Researcher: The target is a DUF4304 domain-containing protein from Paenibacillus, with this sequence: MRTSEFRKLIKKHLAPTLNEFGFIGTDHHFVKDTKNHVINAIVIQADKNGGSCVVDLGVHLDFLPNTIKEYIPSSKLTVYDCEFRTRLVNELKWFQKNVLRNKEREIWFRYGHTEEESKTVIQEMKDMILSQGTSYFSQFN

The starting design is an 87-residue minibinder: MSEEQKEELKELIEEAIELMENIKEATKEEIEKLVAVYMALVDLLEEIAESEEEVDEELLEEAEKVAKMLYVKIKAVFHEIMRKEKQ

Computed backbone of the complex, before any changes:
Amino acid sequence: MRTSEFRKLIKKHLAPTLNEFGFIGTDHHFVKDTKNHVINAIVIQADKNGGSCVVDLGVHLDFLPNTIKEYIPSSKLTVYDCEFRTRLVNELKWFQKNVLRNKEREIWFRYGHTEEESKTVIQEMKDMILSQGTSYFSQFN
Amino acid sequence: MSEEQKEELKELIEEAIELMENIKEATKEEIEKLVAVYMALVDLLEEIAESEEEVDEELLEEAEKVAKMLYVKIKAVFHEIMRKEKQ
Repeated sequence: MRTSEFRKLIKKHLAPTLNEFGFIGTDHHFVKDTKNHVINAIVIQADKNGGSCVVDLGVHLDFLPNTIKEYIPSSKLTVYDCEFRTRLVNELKWFQKNVLRNKEREIWFRYGHTEEESKTVIQEMKDMILSQGTSYFSQFN
Repeated sequence: MSEEQKEELKELIEEAIELMENIKEATKEEIEKLVAVYMALVDLLEEIAESEEEVDEELLEEAEKVAKMLYVKIKAVFHEIMRKEKQ
């Protein structure tokens, strides 16, 4: 399945759940302004070769500029602008879970050739975002 | 891990410890300094982790501990800043 086709399934089957939790986004970029100076970001990053993706999480403190001293509004923020970044993984040292990604333990979500296979993958992504992601974002509550 | 990377890790570790020990007040200026060192340290650790070169395991482990200390300190300073703003 092509990345663009999978993103349509994300929009249909994942985005509504993320929207219910206050994230704004449709298919691969999601942002939540908590209104407490903390902005949460989710990026579903496709493999350059297609057929799989990873999920990146970010936390931005809205009174901090980026590295070139610019303020980035929440509507344009991506995980790569965030001070605190992580990737969903299977097994972690605390550091890798909360601070740095471990490339060898990254969860690559391999979407299938059919809508049914890809919906199963989206359910796995949803479950991990709601578990690991919730834990990660709550550290700034 | 190159000798240049080892030197940079040691410098960031030293800078991080100095900042954490010398912080007097929870201000936006102080948290910005902590975050700058934190991001530099994490970016370097990620670069090293993506390399297939031999690593100095002891130095890497120390750098990871310092990054964790920075992360905890930044959260503490952030929450103190937010507490003051509510008064």

How does it sit on the target?

Modeller: It binds through its second and third helices in the model. All structures and outcomes here are computed, not measured in an experiment. From helix 2, Lys28 and Ile31 rest on the target's Phe63, Glu32 and Val35 on Leu64, Val35 and Met39 on Glu83, and Tyr38 on Phe84. The binder's Asp43 forms a salt bridge with the target's Arg85.

From helix 3, Tyr71, Ile74 and Lys75 cover a largely aromatic patch that includes the target's Phe84, Gln139 and Phe140. The binder's Phe78 lies among Val38, Leu61, Phe63 and Phe140, and its Met82 meets His37. This design is the first reference.

Researcher: What does E18D do in round 1?

Modeller: It makes no real difference to the prediction. The binder's Glu18 is on helix 1 and has no lasting contact with the target. Aspartate keeps the charge on a shorter side chain and has none either, so the reference stays.

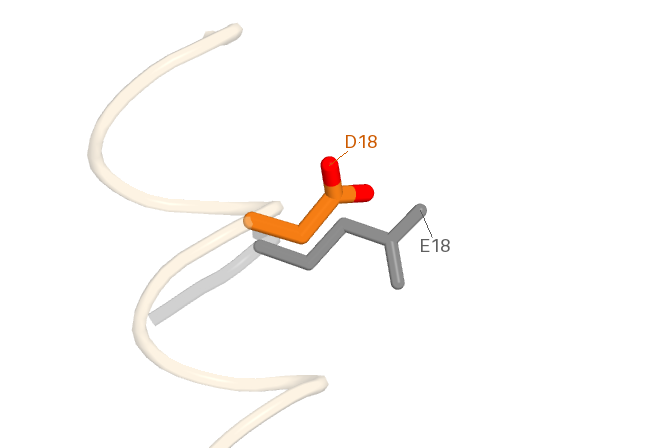
E18D, with no target residue near enough to draw; close-ups show the old side chain in gray, the new one in orange and target residues in blue. Dashes in these pictures mark polar contacts in a single prediction; some don't hold up in repeat predictions, and the text doesn't count them.

Researcher: Round 2 reverses a charge with E64K. What happens?

Modeller: The calculation rates it level with the reference, and it is not kept. Glu64, on helix 3, leans on the target's Phe95, whereas lysine finds no stable partner. That contact seems to contribute little.

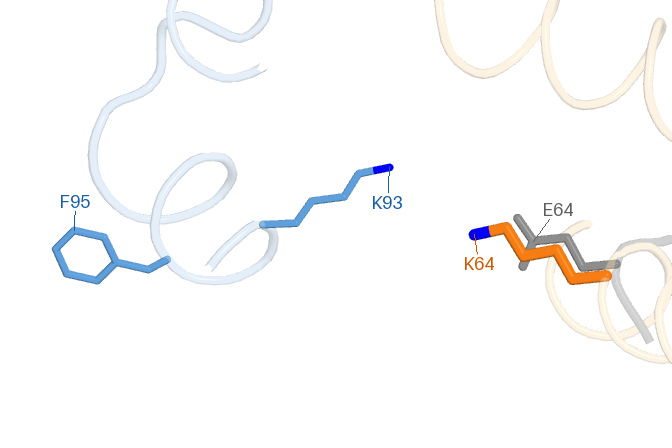
E64K near the target's Lys93 and Phe95.

Researcher: And M39P in round 3?

Modeller: It is predicted to bind worse and is dropped. Met39 lies against the target's Glu83, while proline only grazes Glu83 and Arg85, and the binder shifts position. Proline lacks methionine's reach and cannot donate a helical backbone hydrogen bond, so lost packing and a disturbed helix 2 are both plausible causes.

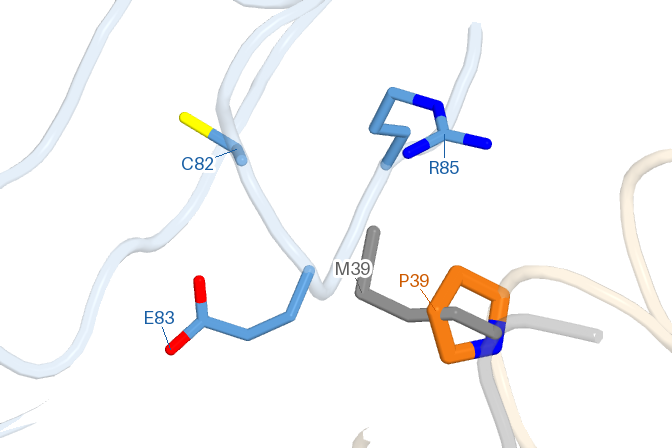
M39P beside the target's Cys82, Glu83 and Arg85.

Researcher: How does round 4, Y71W, compare?

Modeller: It comes out behind in the prediction, so Tyr71 stays. The tyrosine touches the target's Phe84, Trp94, Asn98, Gln139 and Phe140, and hydrogen-bonds to Gln139. Tryptophan keeps that bond but exchanges Trp94 and Asn98 for Tyr136, and the binder settles differently. The double ring may be too bulky to fit without moving its surroundings.

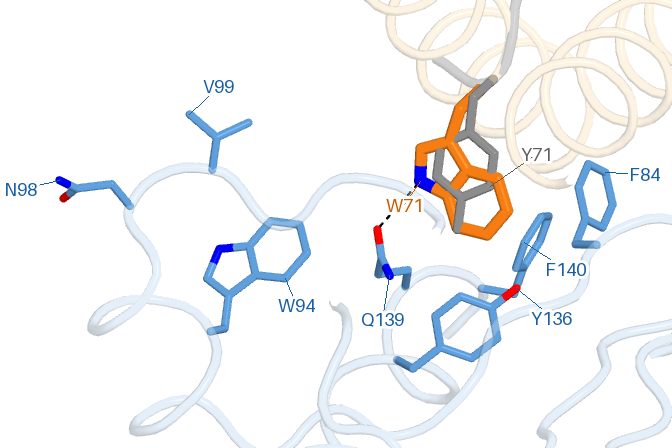
Y71W among the target's Phe84, Trp94, Asn98, Tyr136, Gln139 and Phe140.

Researcher: Round 5 combines Y71F+K75I. What is the result?

Modeller: The pair is favored by the calculation and becomes the reference. Phe71 retains the target's Phe84, Gln139 and Phe140, giving up Trp94, Asn98 and the hydrogen bond. Ile75 rests on Gln139 and Phe140, as the lysine did. Nearby, the binder's Phe78 and His79 lose touch with Phe140.

Researcher: Why would that help, with contacts lost?

Modeller: The contacts alone don't explain it. Removing a hydroxyl and a charge may suit this aromatic surface, since burying polar groups costs them their water. Neither substitution appears alone, so the credit cannot be divided.

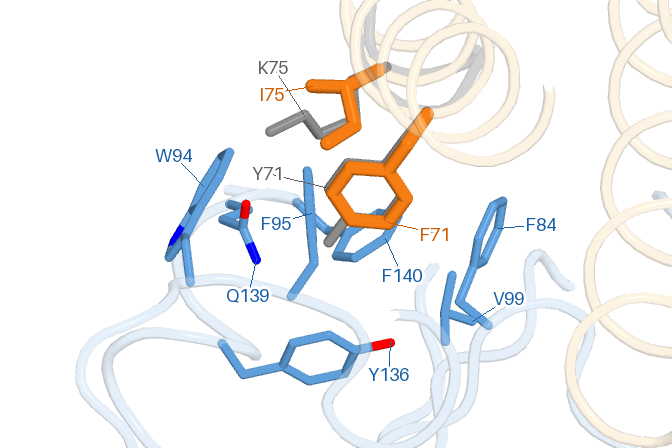
Y71F+K75I against the target's Phe84, Tyr136, Gln139 and Phe140.

Researcher: What about E64L in round 6?

Modeller: Predicted binding is essentially unchanged, and the substitution is left out. In the current reference, Glu64 touches the target's Leu100, and leucine touches Val99 instead. A nonpolar partner for valine is reasonable chemistry, but trading one peripheral contact for another brings no evident gain.

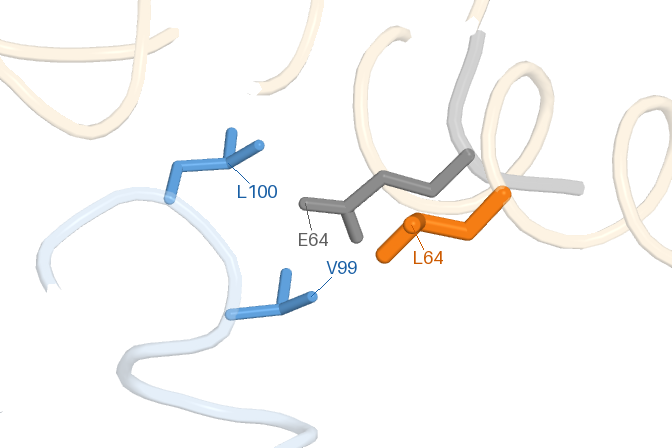
E64L next to the target's Val99 and Leu100.

Researcher: Round 7 removes one carbon with I31V. Does it matter?

Modeller: Yes, it is predicted to bind better, and it joins Y71F+K75I in the reference. Valine sits on the target's Phe63, just as isoleucine did. The gains are elsewhere: the binder's Glu32 forms a salt bridge with Lys69, and its Phe78 reaches His37. Perhaps the smaller side chain lets both helices settle more snugly around the Phe63 loop.

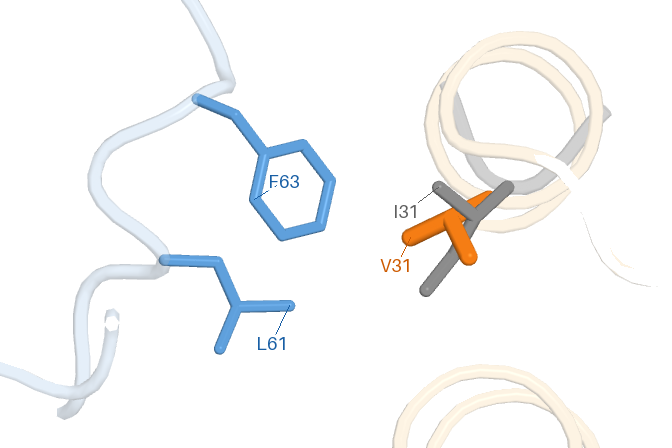
I31V beside the target's Leu61 and Phe63.

Researcher: Where does V35I+E85D land in round 8?

Modeller: Far behind in the prediction, so neither is carried forward. Val35 fits against the target's Leu64 and Glu83, whereas isoleucine leaves Leu64 and meets Glu83 and Phe84. The salt bridge from Glu32 to Lys69 also disappears. The binder's Glu85 only brushed His37, and aspartate makes no lasting contact. Crowding at position 35 seems the likelier cause, though the two changes are not separated.

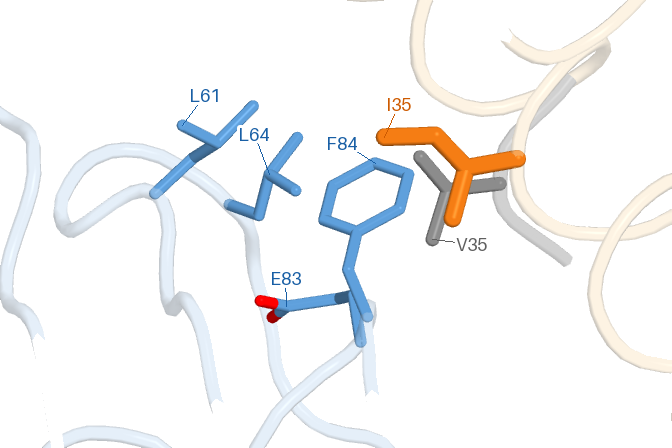
V35I among the target's Leu61, Leu64, Glu83 and Phe84.

Researcher: What comes of E64M in round 9?

Modeller: It ties with the reference by the score, and glutamate stays. Glu64 now has no consistent target contact, while the long, flexible methionine reaches both Val99 and Leu100. Extra nonpolar contact at this edge evidently need not improve the prediction.

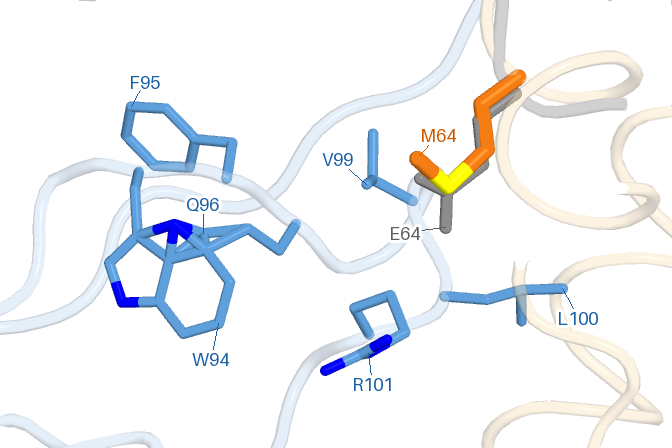
E64M near the target's Phe95, Val99 and Leu100.

Researcher: And round 10, K68L?

Modeller: The calculation has no preference, so the reference holds. Lys68, on helix 3, touched the target's Trp94 in the starting design but no longer does so reliably. Leucine finds no partner either, which probably leaves its nonpolar side chain little to do.

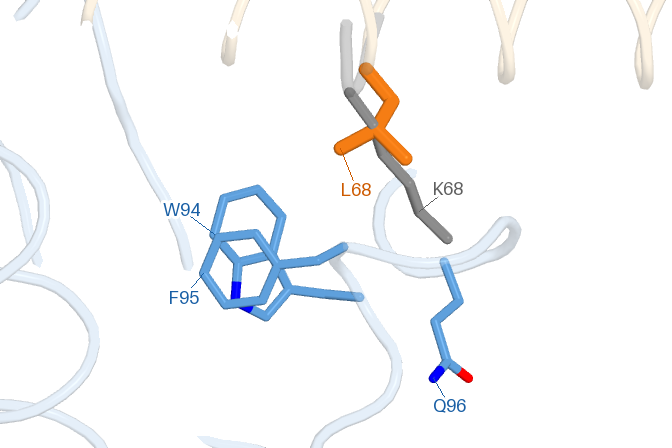
K68L with the target's Trp94, Phe95 and Gln96.

Researcher: Round 11 is E32R+E64D. How does it fare?

Modeller: About the same in the prediction, and it is not adopted. Arg32 still lies along the target's Leu64, but with its charge reversed it cannot pair with Lys69. Position 64 stays clear of the target as either acid. The salt bridge therefore looks dispensable, which makes it a doubtful explanation for the outcomes of rounds 7 and 8.

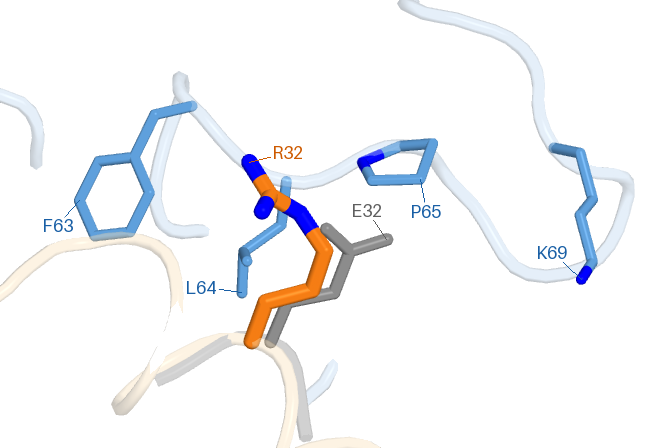
E32R beside the target's Phe63, Leu64, Pro65 and Lys69.

Researcher: What about V35I+L60A in round 12?

Modeller: The calculation strongly disfavors it, and the reference is unchanged. Ile35 again trades the target's Leu64 for Phe84 while keeping Glu83, and this time the binder's Phe78 loses His37. Position 60, on helix 3, has no regular target contact as leucine or alanine. Two large setbacks now share V35I, which suggests that this spot has no room for an extra carbon, although the substitution never appears by itself.

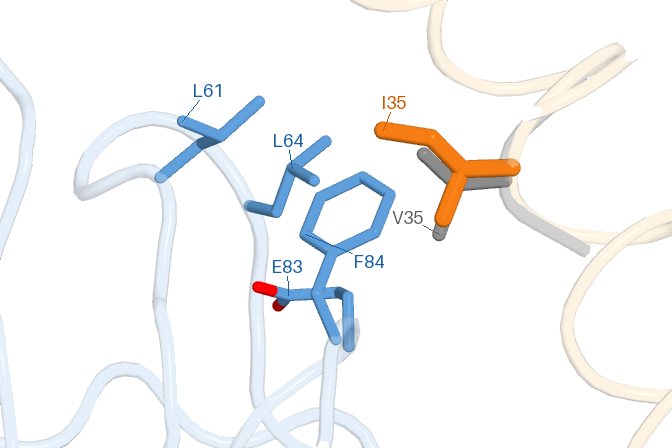
V35I with the target's Leu61, Leu64, Glu83 and Phe84.

Researcher: Round 13 introduces a proline, L60P. What is the effect?

Modeller: It is expected neither to help nor to hurt, and is set aside. Neither leucine nor proline engages the target from here. Tolerance of so drastic a change points further toward V35I as the trouble in round 12. It does not show that proline is harmless to the binder's own folding.

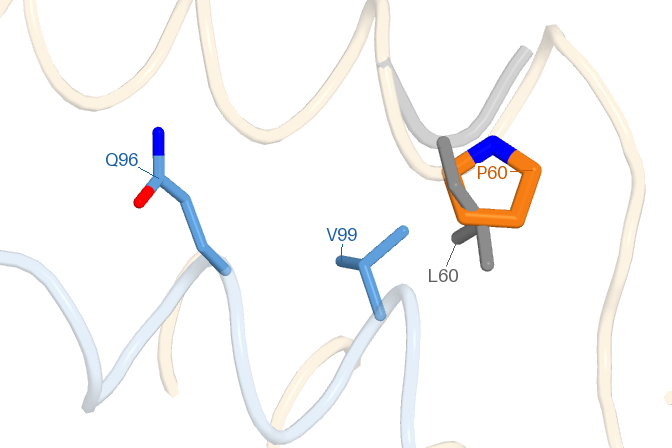
L60P with the target's Gln96 and Val99.

Researcher: How does D43E do in round 14?

Modeller: It comes out even in the prediction, so Asp43 remains. Aspartate on helix 2 pairs with the target's Arg85, but the longer glutamate does not hold that contact. This salt bridge also seems to add little, perhaps because water competes well for both charges.

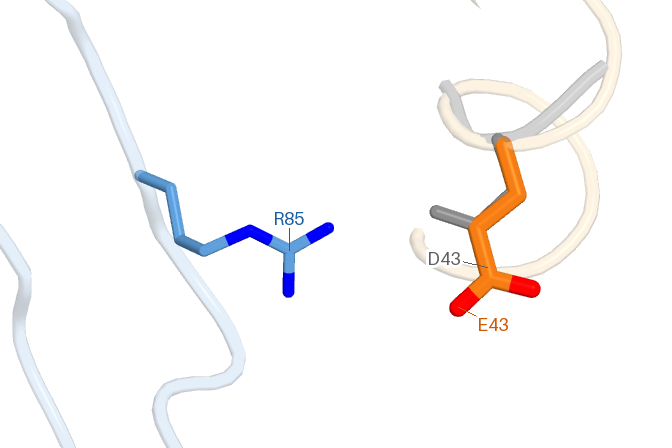
D43E near the target's Arg85.

Researcher: And I74M+M82Y in round 15?

Modeller: That design is far inferior by the score and is discarded. Met74 touches the target's Phe84, as Ile74 did. Tyr82 keeps methionine's contact with His37 and adds Phe63, but the binder's Phe78 loses His37. The rigid ring may crowd the site around Phe78, or methionine may fit Phe84 less well than branched isoleucine. Either substitution could be responsible.

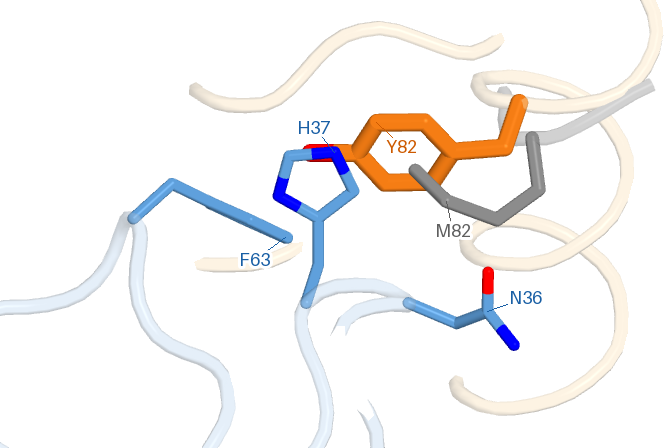
M82Y beside the target's Asn36, His37 and Phe63.

Researcher: What does V42M bring in round 16?

Modeller: No appreciable change in predicted binding, and it is not retained. Val42, on helix 2, makes no sustained contact, while methionine extends to the target's Trp94, Asn98 and Val99. As at position 64, reaching this stretch of the target earns nothing noticeable.

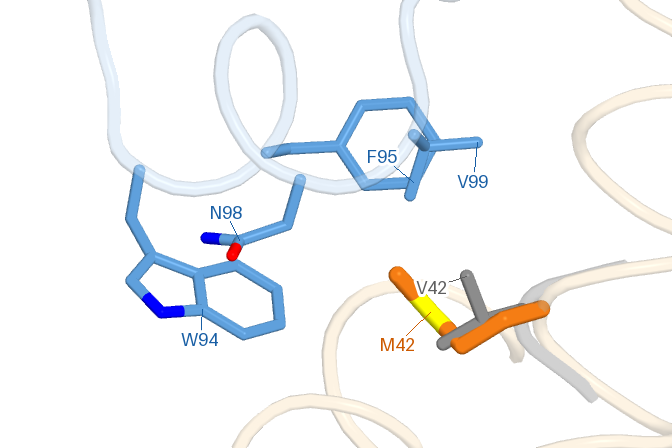
V42M among the target's Trp94, Phe95, Asn98 and Val99.

Researcher: Which design is best overall?

Modeller: The reference from round 7, carrying I31V+Y71F+K75I, which comes out far ahead of the start with a confidently predicted interface. In it, Phe71 also touches the target's Tyr136, and His79 hydrogen-bonds to the backbone of Asn141.

Its sequence is: MSEEQKEELKELIEEAIELMENIKEATKEEVEKLVAVYMALVDLLEEIAESEEEVDEELLEEAEKVAKMLFVKIIAVFHEIMRKEKQ

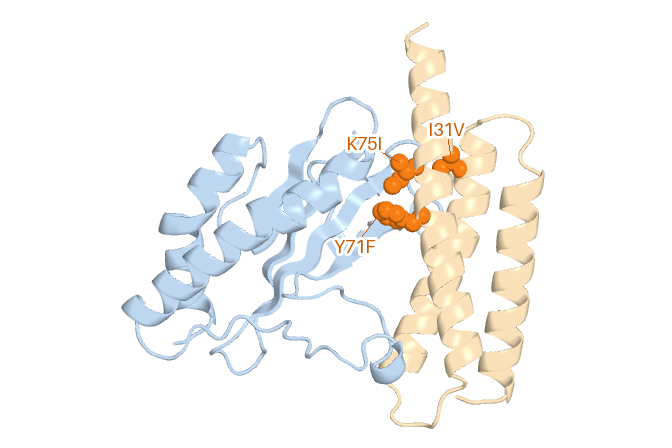
The final complex, with the target in pale blue, the binder in pale orange and the side chains that differ from the start as orange spheres.

Researcher: So what does this target want from a binder?

Modeller: The predictions favor closely fitted, mostly nonpolar side chains on two helices. On helix 2, they favor small valines: Val31 against the target's Phe63, and Val35 against Leu64 and Glu83, with Met39 also on Glu83. On helix 3, they favor Phe71 and Ile75 together over the patch formed by Phe84, Tyr136, Gln139 and Phe140. The binder's Tyr38 and Ile74 on Phe84, and Phe78 among His37, Val38, Leu61 and Phe63, complete the modelled core, though none is varied alone.

The calculations argue against proline at 39, tryptophan at 71, probably isoleucine at 35, and the combination of Met74 with Tyr82. They are largely indifferent to the salt bridges from positions 32 and 43, and to added contacts with the target's Trp94 to Leu100 stretch. Here they favor a good fit in the core over larger side chains or more contacts at the rim.